# A nanobody against the sheet and helix of a DUF4286 protein

The binder covers a patch of β-sheet, an adjacent helix and a connecting loop on a DUF4286 domain-containing protein from Flavobacteriales. The strands present hydrophobic and small polar side chains, while the helix mixes leucines with glutamines.

Target sequence: MILYNTTFVVEEKIHDEWFEWLKEEHINDYLKSNCFIGARLGKITSHIEPGAVSYSLQFFSNNELTLDQFKNNFLAEIQQKSLQKYGTQVLAFTSEMDHIGDFS

Starting nanobody: ELQLVESGGGLVQAGGSLTVSCAASGRTISNDVLGWSRQAPGKERELVAVIIEEGLTGYADTVKGRFTISRDNAKNTLYLQMNSLKPEDTAMYYCAAGTAFRALFKYWGQGTQVTVSG

Folding the sequences together gives this model.
Amino acid sequence: MILYNTTFVVEEKIHDEWFEWLKEEHINDYLKSNCFIGARLGKITSHIEPGAVSYSLQFFSNNELTLDQFKNNFLAEIQQKSLQKYGTQVLAFTSEMDHIGDFS
Amino acid sequence: ELQLVESGGGLVQAGGSLTVSCAASGRTISNDVLGWSRQAPGKERELVAVIIEEGLTGYADTVKGRFTISRDNAKNTLYLQMNSLKPEDTAMYYCAAGTAFRALFKYWGQGTQVTVSG
């Protein structure tokens, strides 16, 4: 399983509007690709820039081939929607992680 | 260590055009999210343009339609083409780079001054 993480850095003044759009449209754009089996959203509360709110949105992909399909066929259009709507007010930084295990 | 050096600033008349450049050294920036910020005297720094890759660009409303961000990965260089310049565009312009493991622009240049008169 591969975790496809996006860290968002969002200007405070547009946060509430952006957060509703994230939940109602942006997350669903990822899920409609059928390349992910789930997602996790977390608010980042440490090492944040003043005047900004940060989130980690992680999508779970079964394997590298499925994630590559997402990246090749869907990602650019999804990123373009955000850039066109919010410009520099919302920044997105992506990273990928292999899931090693859960421990308890 | 990544180093960023801006150049191409100067004095230009209102309505004019200017291109500023940012040369990177120490590593390639082809996988970085890149941006331009500006700071006028007594004002907060403003992020004016961002580029993820060619064709995936975002702009502040204050510069949309007038400024164009681009990158040349072969030259390890970032550009900002500024057209229809206004006196309010007068500022120190800084290039910036950030990676997936840093949720903000971590690397900054020293800046290049752009002054718009008239």

Residues are numbered sequentially along each chain, without an antibody numbering scheme. Every structure and binding outcome described here is computed, not measured.

At the start, the binder's V33 in CDR1 rests on target F93. Framework L47 makes a backbone hydrogen bond to target T88 and lies against T88 and L91. In CDR2, V50 meets target T88, and L56 meets target Q80 and L83 on the helix. CDR3 covers the strands, with A100 on target T94 and S95, A103 on target T7, and F105 on target L91. Each design is compared with its parent, the best design up to that point, and its replacements are carried forward only where stated.

## CDR3 and the target's sheet

R102N replaces a CDR3 arginine that only grazes target F93. The design is predicted to bind much more weakly, and it has no reliable placement on the target. So light a contact does not explain the loss, though the arginine's length or charge may support the loop.

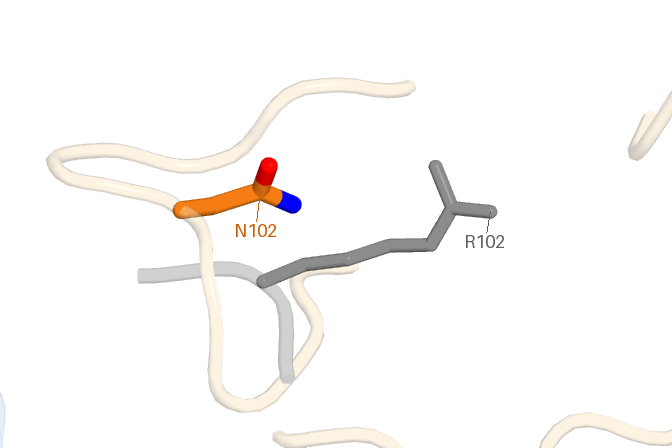
Close-up of R102N, with the old side chain gray and the new one orange; target residues, blue in the close-ups, are too distant to be drawn here. These views use one predicted model apiece and draw its polar contacts as dashes; only those that persist from model to model count as bonds in the text.

Y59R and L104E put charges in place of a CDR2 tyrosine that brushes target G87 and T88 and a CDR3 leucine that brushes target E49 and F93. Together they are expected to hurt badly, and the modelled complex is too uncertain to show contacts. A glutamate near target E49 could be repelled, but losing the tyrosine may matter as much.

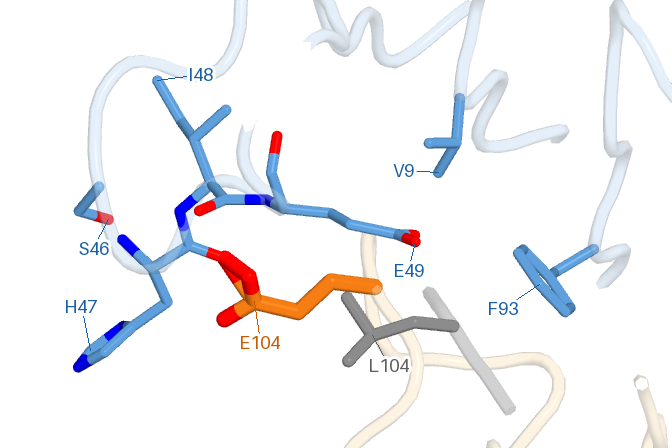
L104E, with target residues including V9, E49 and F93.

L104P exchanges the same leucine, still loosely touching target E49 and F93, for proline. This design is predicted to bind more tightly and becomes the parent. The proline settles against target E49. Its ring restricts the backbone, which may hold CDR3 in a shape that suits this surface.

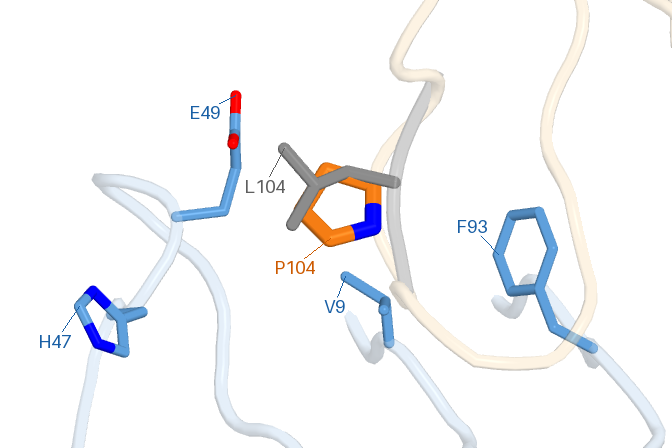
L104P, with target V9, H47, E49 and F93.

On either side of that proline, A103L and F105L replace an alanine now lying on target F93 and the phenylalanine on target L91. The prediction is for much weaker binding, with no dependable arrangement of the complex. Leucine may be too bulky at binder position 103, a poor substitute for the flat ring at 105, or both.

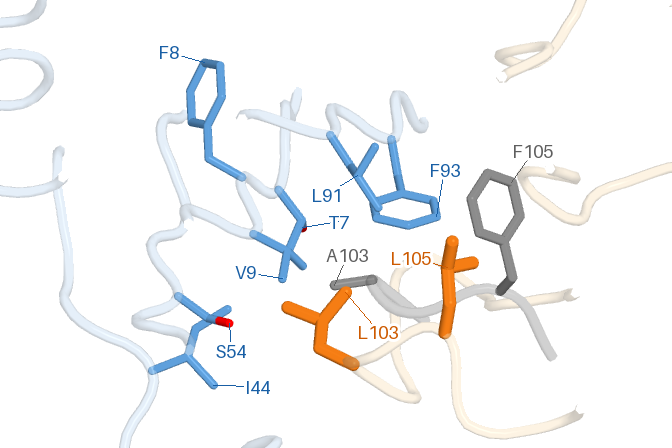
A103L and F105L, with target residues including T7, V9, L91 and F93.

A103P changes only the alanine on target F93. It is expected to help, and it is carried forward. P103 keeps that contact and also reaches target T7 on another strand. Proline probably adds a little nonpolar surface while stiffening the loop further.

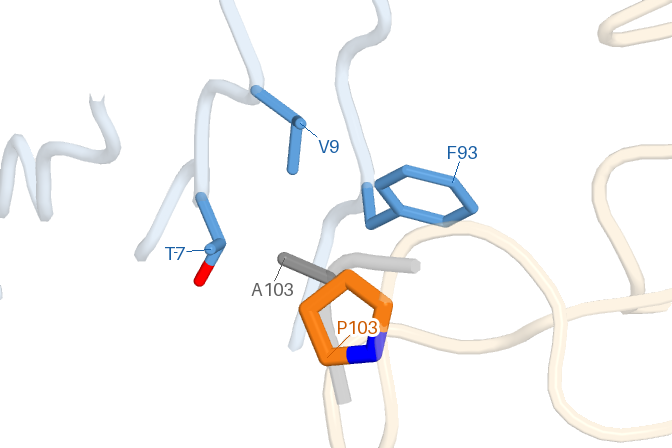
A103P, with target T7, V9 and F93.

## CDR2 and the loops around target F93

G58M adds a long side chain to CDR2, where glycine makes only faint contact with target L83, G87 and T88. The design is predicted to bind far more weakly, and its position on the target is uncertain. There may be no room for methionine where the target's helix runs into its loop, or CDR2 may need the backbone freedom of glycine.

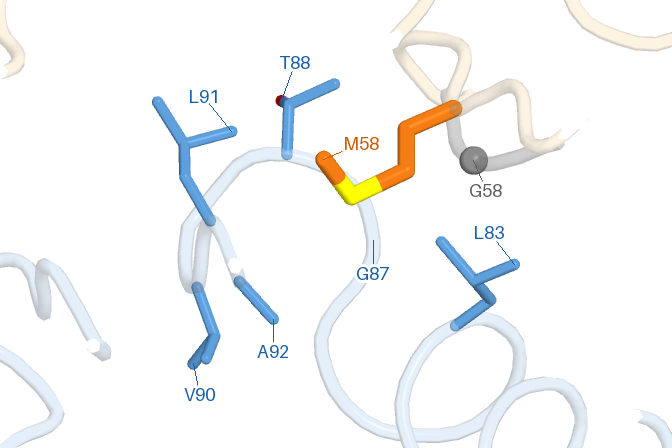
G58M, with target residues including L83, G87 and T88.

E53A removes a CDR2 glutamate with no consistent target contact, and P104A removes a proline that in this parent touches target V9, E49 and F93. The pair is expected to hurt. A53 likewise finds no lasting partner, and A104 retains only target E49. Lost packing on the sheet is a plausible cause, although an indirect effect of E53A cannot be excluded.

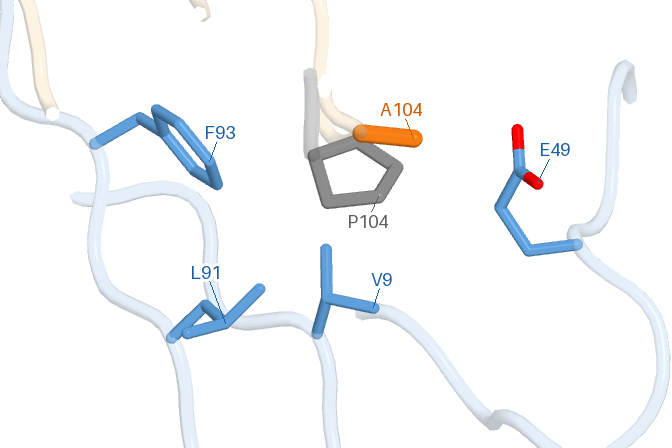
P104A, with target V9, E49, L91 and F93.

I52H replaces the CDR2 isoleucine that leans on Q79 of the target helix. Weaker binding is predicted. The histidine lies against target L83 and hydrogen-bonds to the backbone of target A92, while binder E53 gains a hydrogen bond to target T94. These gains do not explain the result, but leaving target Q79 or accommodating a rigid ring may cost more than they return.

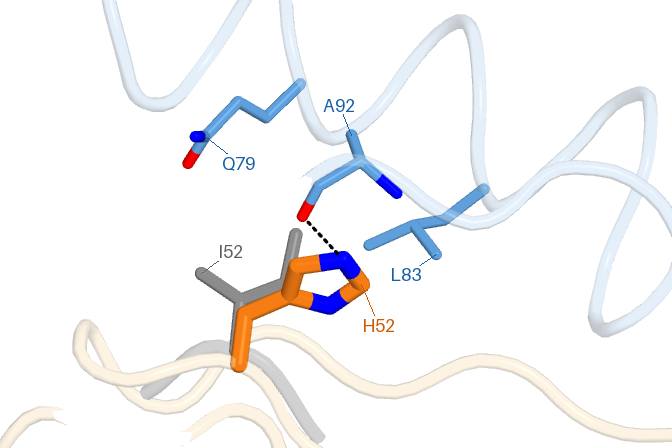
I52H, with target Q79, L83 and A92.

V33I in CDR1 and P103S in CDR3 alter residues that both touch target F93, with the proline also touching target T7. This design is predicted to bind more weakly. Both new residues still meet F93, but the T7 contact goes, as does the packing of binder I52 on target Q79 and binder A100 on target F93. The larger isoleucine or the more flexible serine may shift the fit.

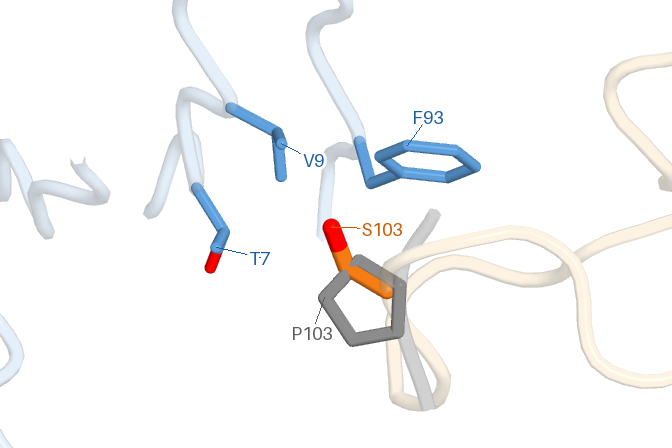
P103S, made alongside V33I, with target T7, V9 and F93.

E53D shortens the binder glutamate that lacks a regular partner, while P104S replaces the proline on target V9, E49 and F93. These replacements are expected to hurt. D53 makes no stable contact, S104 keeps only target E49, and binder A100 comes away from target F93. The resemblance to the P104A design suggests that the proline ring matters, though both designs also change position 53.

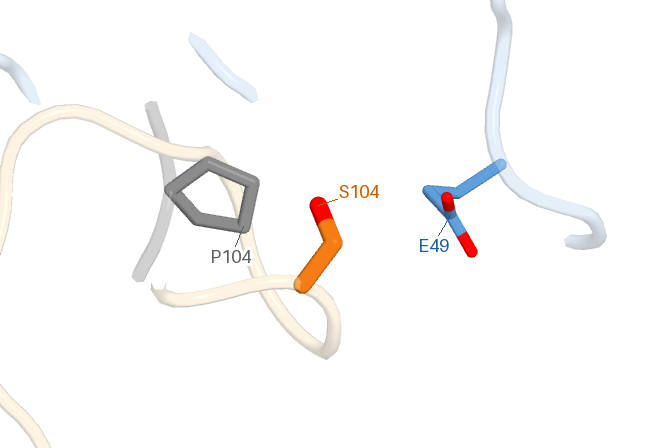
P104S and target E49, with the old binder laid onto the new pose.

I52N and P103S bring polar side chains to the sites of the isoleucine on target Q79 and the proline on target T7 and F93. The combination is predicted to bind more tightly, and both replacements pass into the parent. N52 hydrogen-bonds to target Q79, binder E53 hydrogen-bonds to target T94, and S103 stays on target F93 but not T7. Packing is also lost between binder V50, L56 and P104 and target L91, L83 and V9, respectively. Amides can both donate and accept hydrogen bonds, so pairing asparagine with glutamine is a plausible source of the gain, but neither replacement is tested alone.

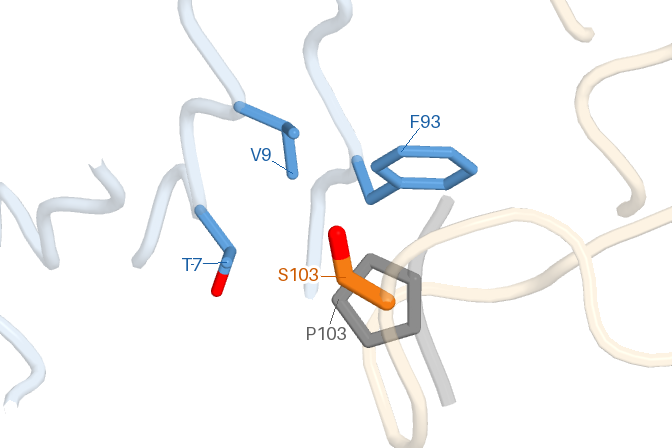
P103S, made alongside I52N, with target T7, V9 and F93.

## The target helix

L56Q replaces a CDR2 leucine that now sits on target A76 and Q79. The design is predicted to bind more weakly than its parent. Glutamine keeps those contacts and adds target Q80, while binder A100 loses target S95. A nonpolar side chain probably suits the methyl group of target A76 better, since a partly buried amide gives up water and here gains no evident hydrogen bond.

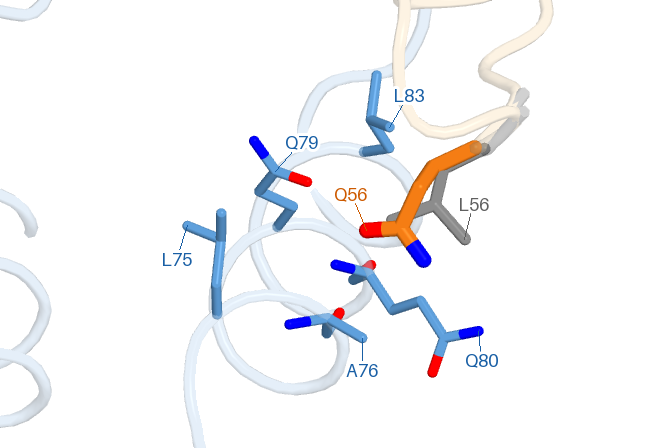
L56Q, with target L75, A76, Q79, Q80 and L83.

N52S shortens the binder residue that hydrogen-bonds to target Q79. It is expected to hurt a great deal. Serine scarcely reaches Q79, and a new hydrogen bond from binder E53 to the backbone of target T94 does not compensate. Polarity alone seems insufficient here, and the reach and geometry of the asparagine amide probably count.

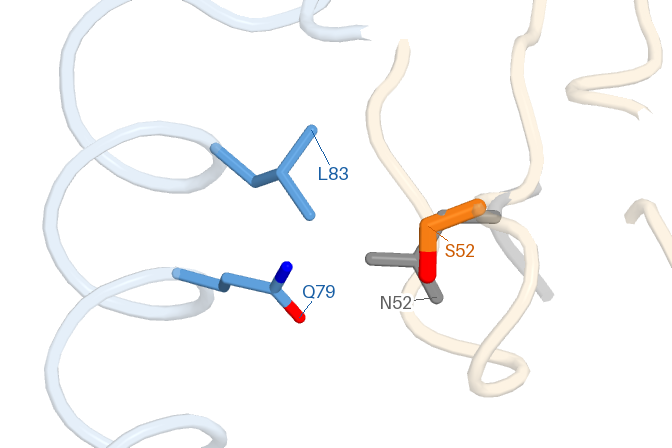
N52S, with target Q79 and L83.

## Around target E49, F93 and Q79

P104N puts an amide in place of the CDR3 proline, which in this parent rests on target E49. Binding is predicted to weaken. N104 forms a hydrogen bond to E49, but binder S103 and F105 both lose their packing on target F93. This fits the idea that proline serves mainly to shape the loop and position its neighbours.

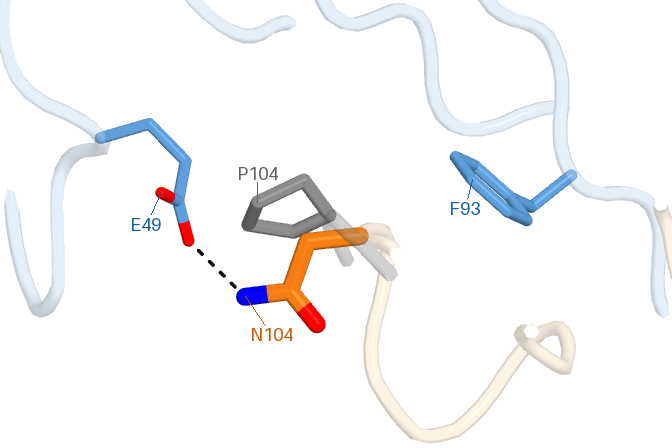
P104N, with target E49 and F93.

V33D introduces a negative charge where the CDR1 valine meets target F93. The design is predicted to bind much more weakly. Aspartate still lies on the ring and binder L56 regains target L83, but binder E53 loses its hydrogen bond to target T94 and binder A100 leaves target F93. Shielding a carboxylate from water against a nonpolar ring is probably costly.

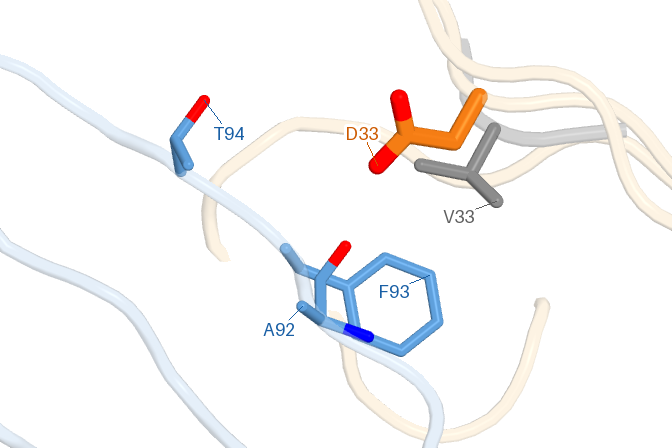
V33D, with target A92, F93 and T94.

E54N and T57A change CDR2 residues that only skim the target helix, at Q79 and L83 respectively. They are expected to help, and both are kept. N54 hydrogen-bonds to target Q79, while A57 remains at the fringe of target L83. In CDR3, P104 gains target F93 as F105 loses it, and A100 leaves target T94 and S95. The new amide pairing is the most visible explanation, but its effect cannot be separated from that of T57A.

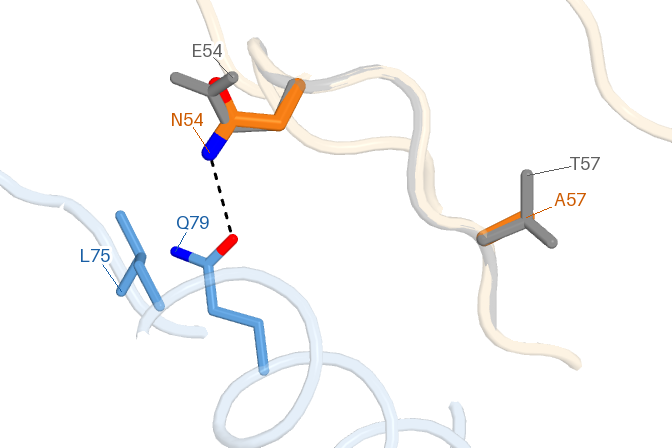
E54N and T57A, with target L75 and Q79.

V33M and A57V enlarge the binder's valine on target F93 and its alanine at the edge of target L83. This design is predicted to bind more weakly. Methionine spreads over target L91, A92 and F93, binder F105 regains target F93, and V57 still hardly meets L83. The broader contact does not account for the outcome. Immobilizing a flexible methionine may carry a cost, or the branched valine may disturb CDR2.

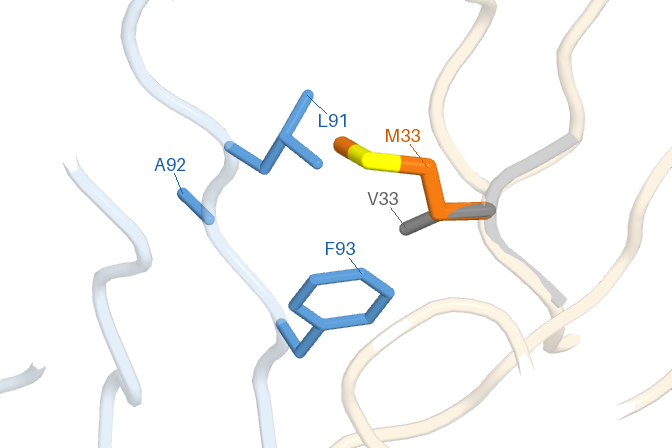
V33M, with target L91, A92 and F93.

## The whole interface

The best design differs from the start by I52N, E54N, T57A, A103S and L104P. It is predicted to bind much more tightly than the starting nanobody, and its interface is modelled with confidence.

Final sequence: ELQLVESGGGLVQAGGSLTVSCAASGRTISNDVLGWSRQAPGKERELVAVINENGLAGYADTVKGRFTISRDNAKNTLYLQMNSLKPEDTAMYYCAAGTAFRSPFKYWGQGTQVTVSG

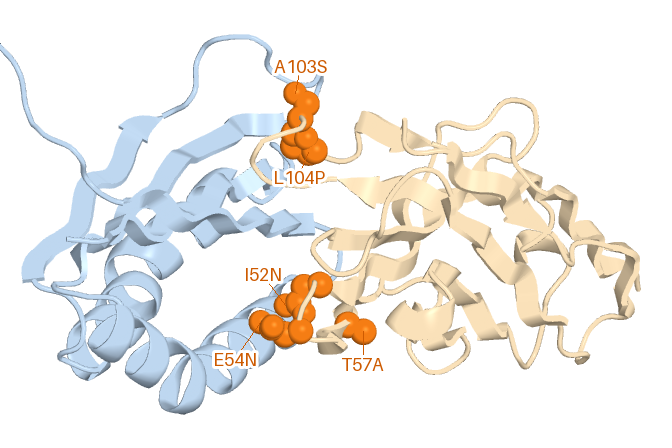
The final complex, with the target pale blue, the binder pale orange and the side chains that differ from the start as orange spheres.

On the helix, the predictions favor asparagines at binder positions 52 and 54, hydrogen-bonded to target Q79, and a leucine at 56 against target A76 and Q79. On the sheet, they favor compact nonpolar residues around target F93: binder V33, A100 and P104, with the proline also covering target V9. Binder position 103 accommodates proline or serine. Binder E53 hydrogen-bonds to target T94, and binder F101 and F105 lie on target S95 and L91, respectively. Binder L47 and V50 hold the target loop at T88, although these, like A100 and F101, are never varied.

The predictions argue most strongly against aspartate at binder position 33, serine at 52, methionine at 58 and asparagine in place of R102. They also disfavor histidine at 52, glutamine at 56 and giving up P104. Larger residues at 33 and 103 and the loss of binder Y59 or F105 fare poorly too, but only in paired replacements. Overall, they favor amides facing target Q79 and close nonpolar packing on target F93, and an added contact tends not to pay when it disturbs either.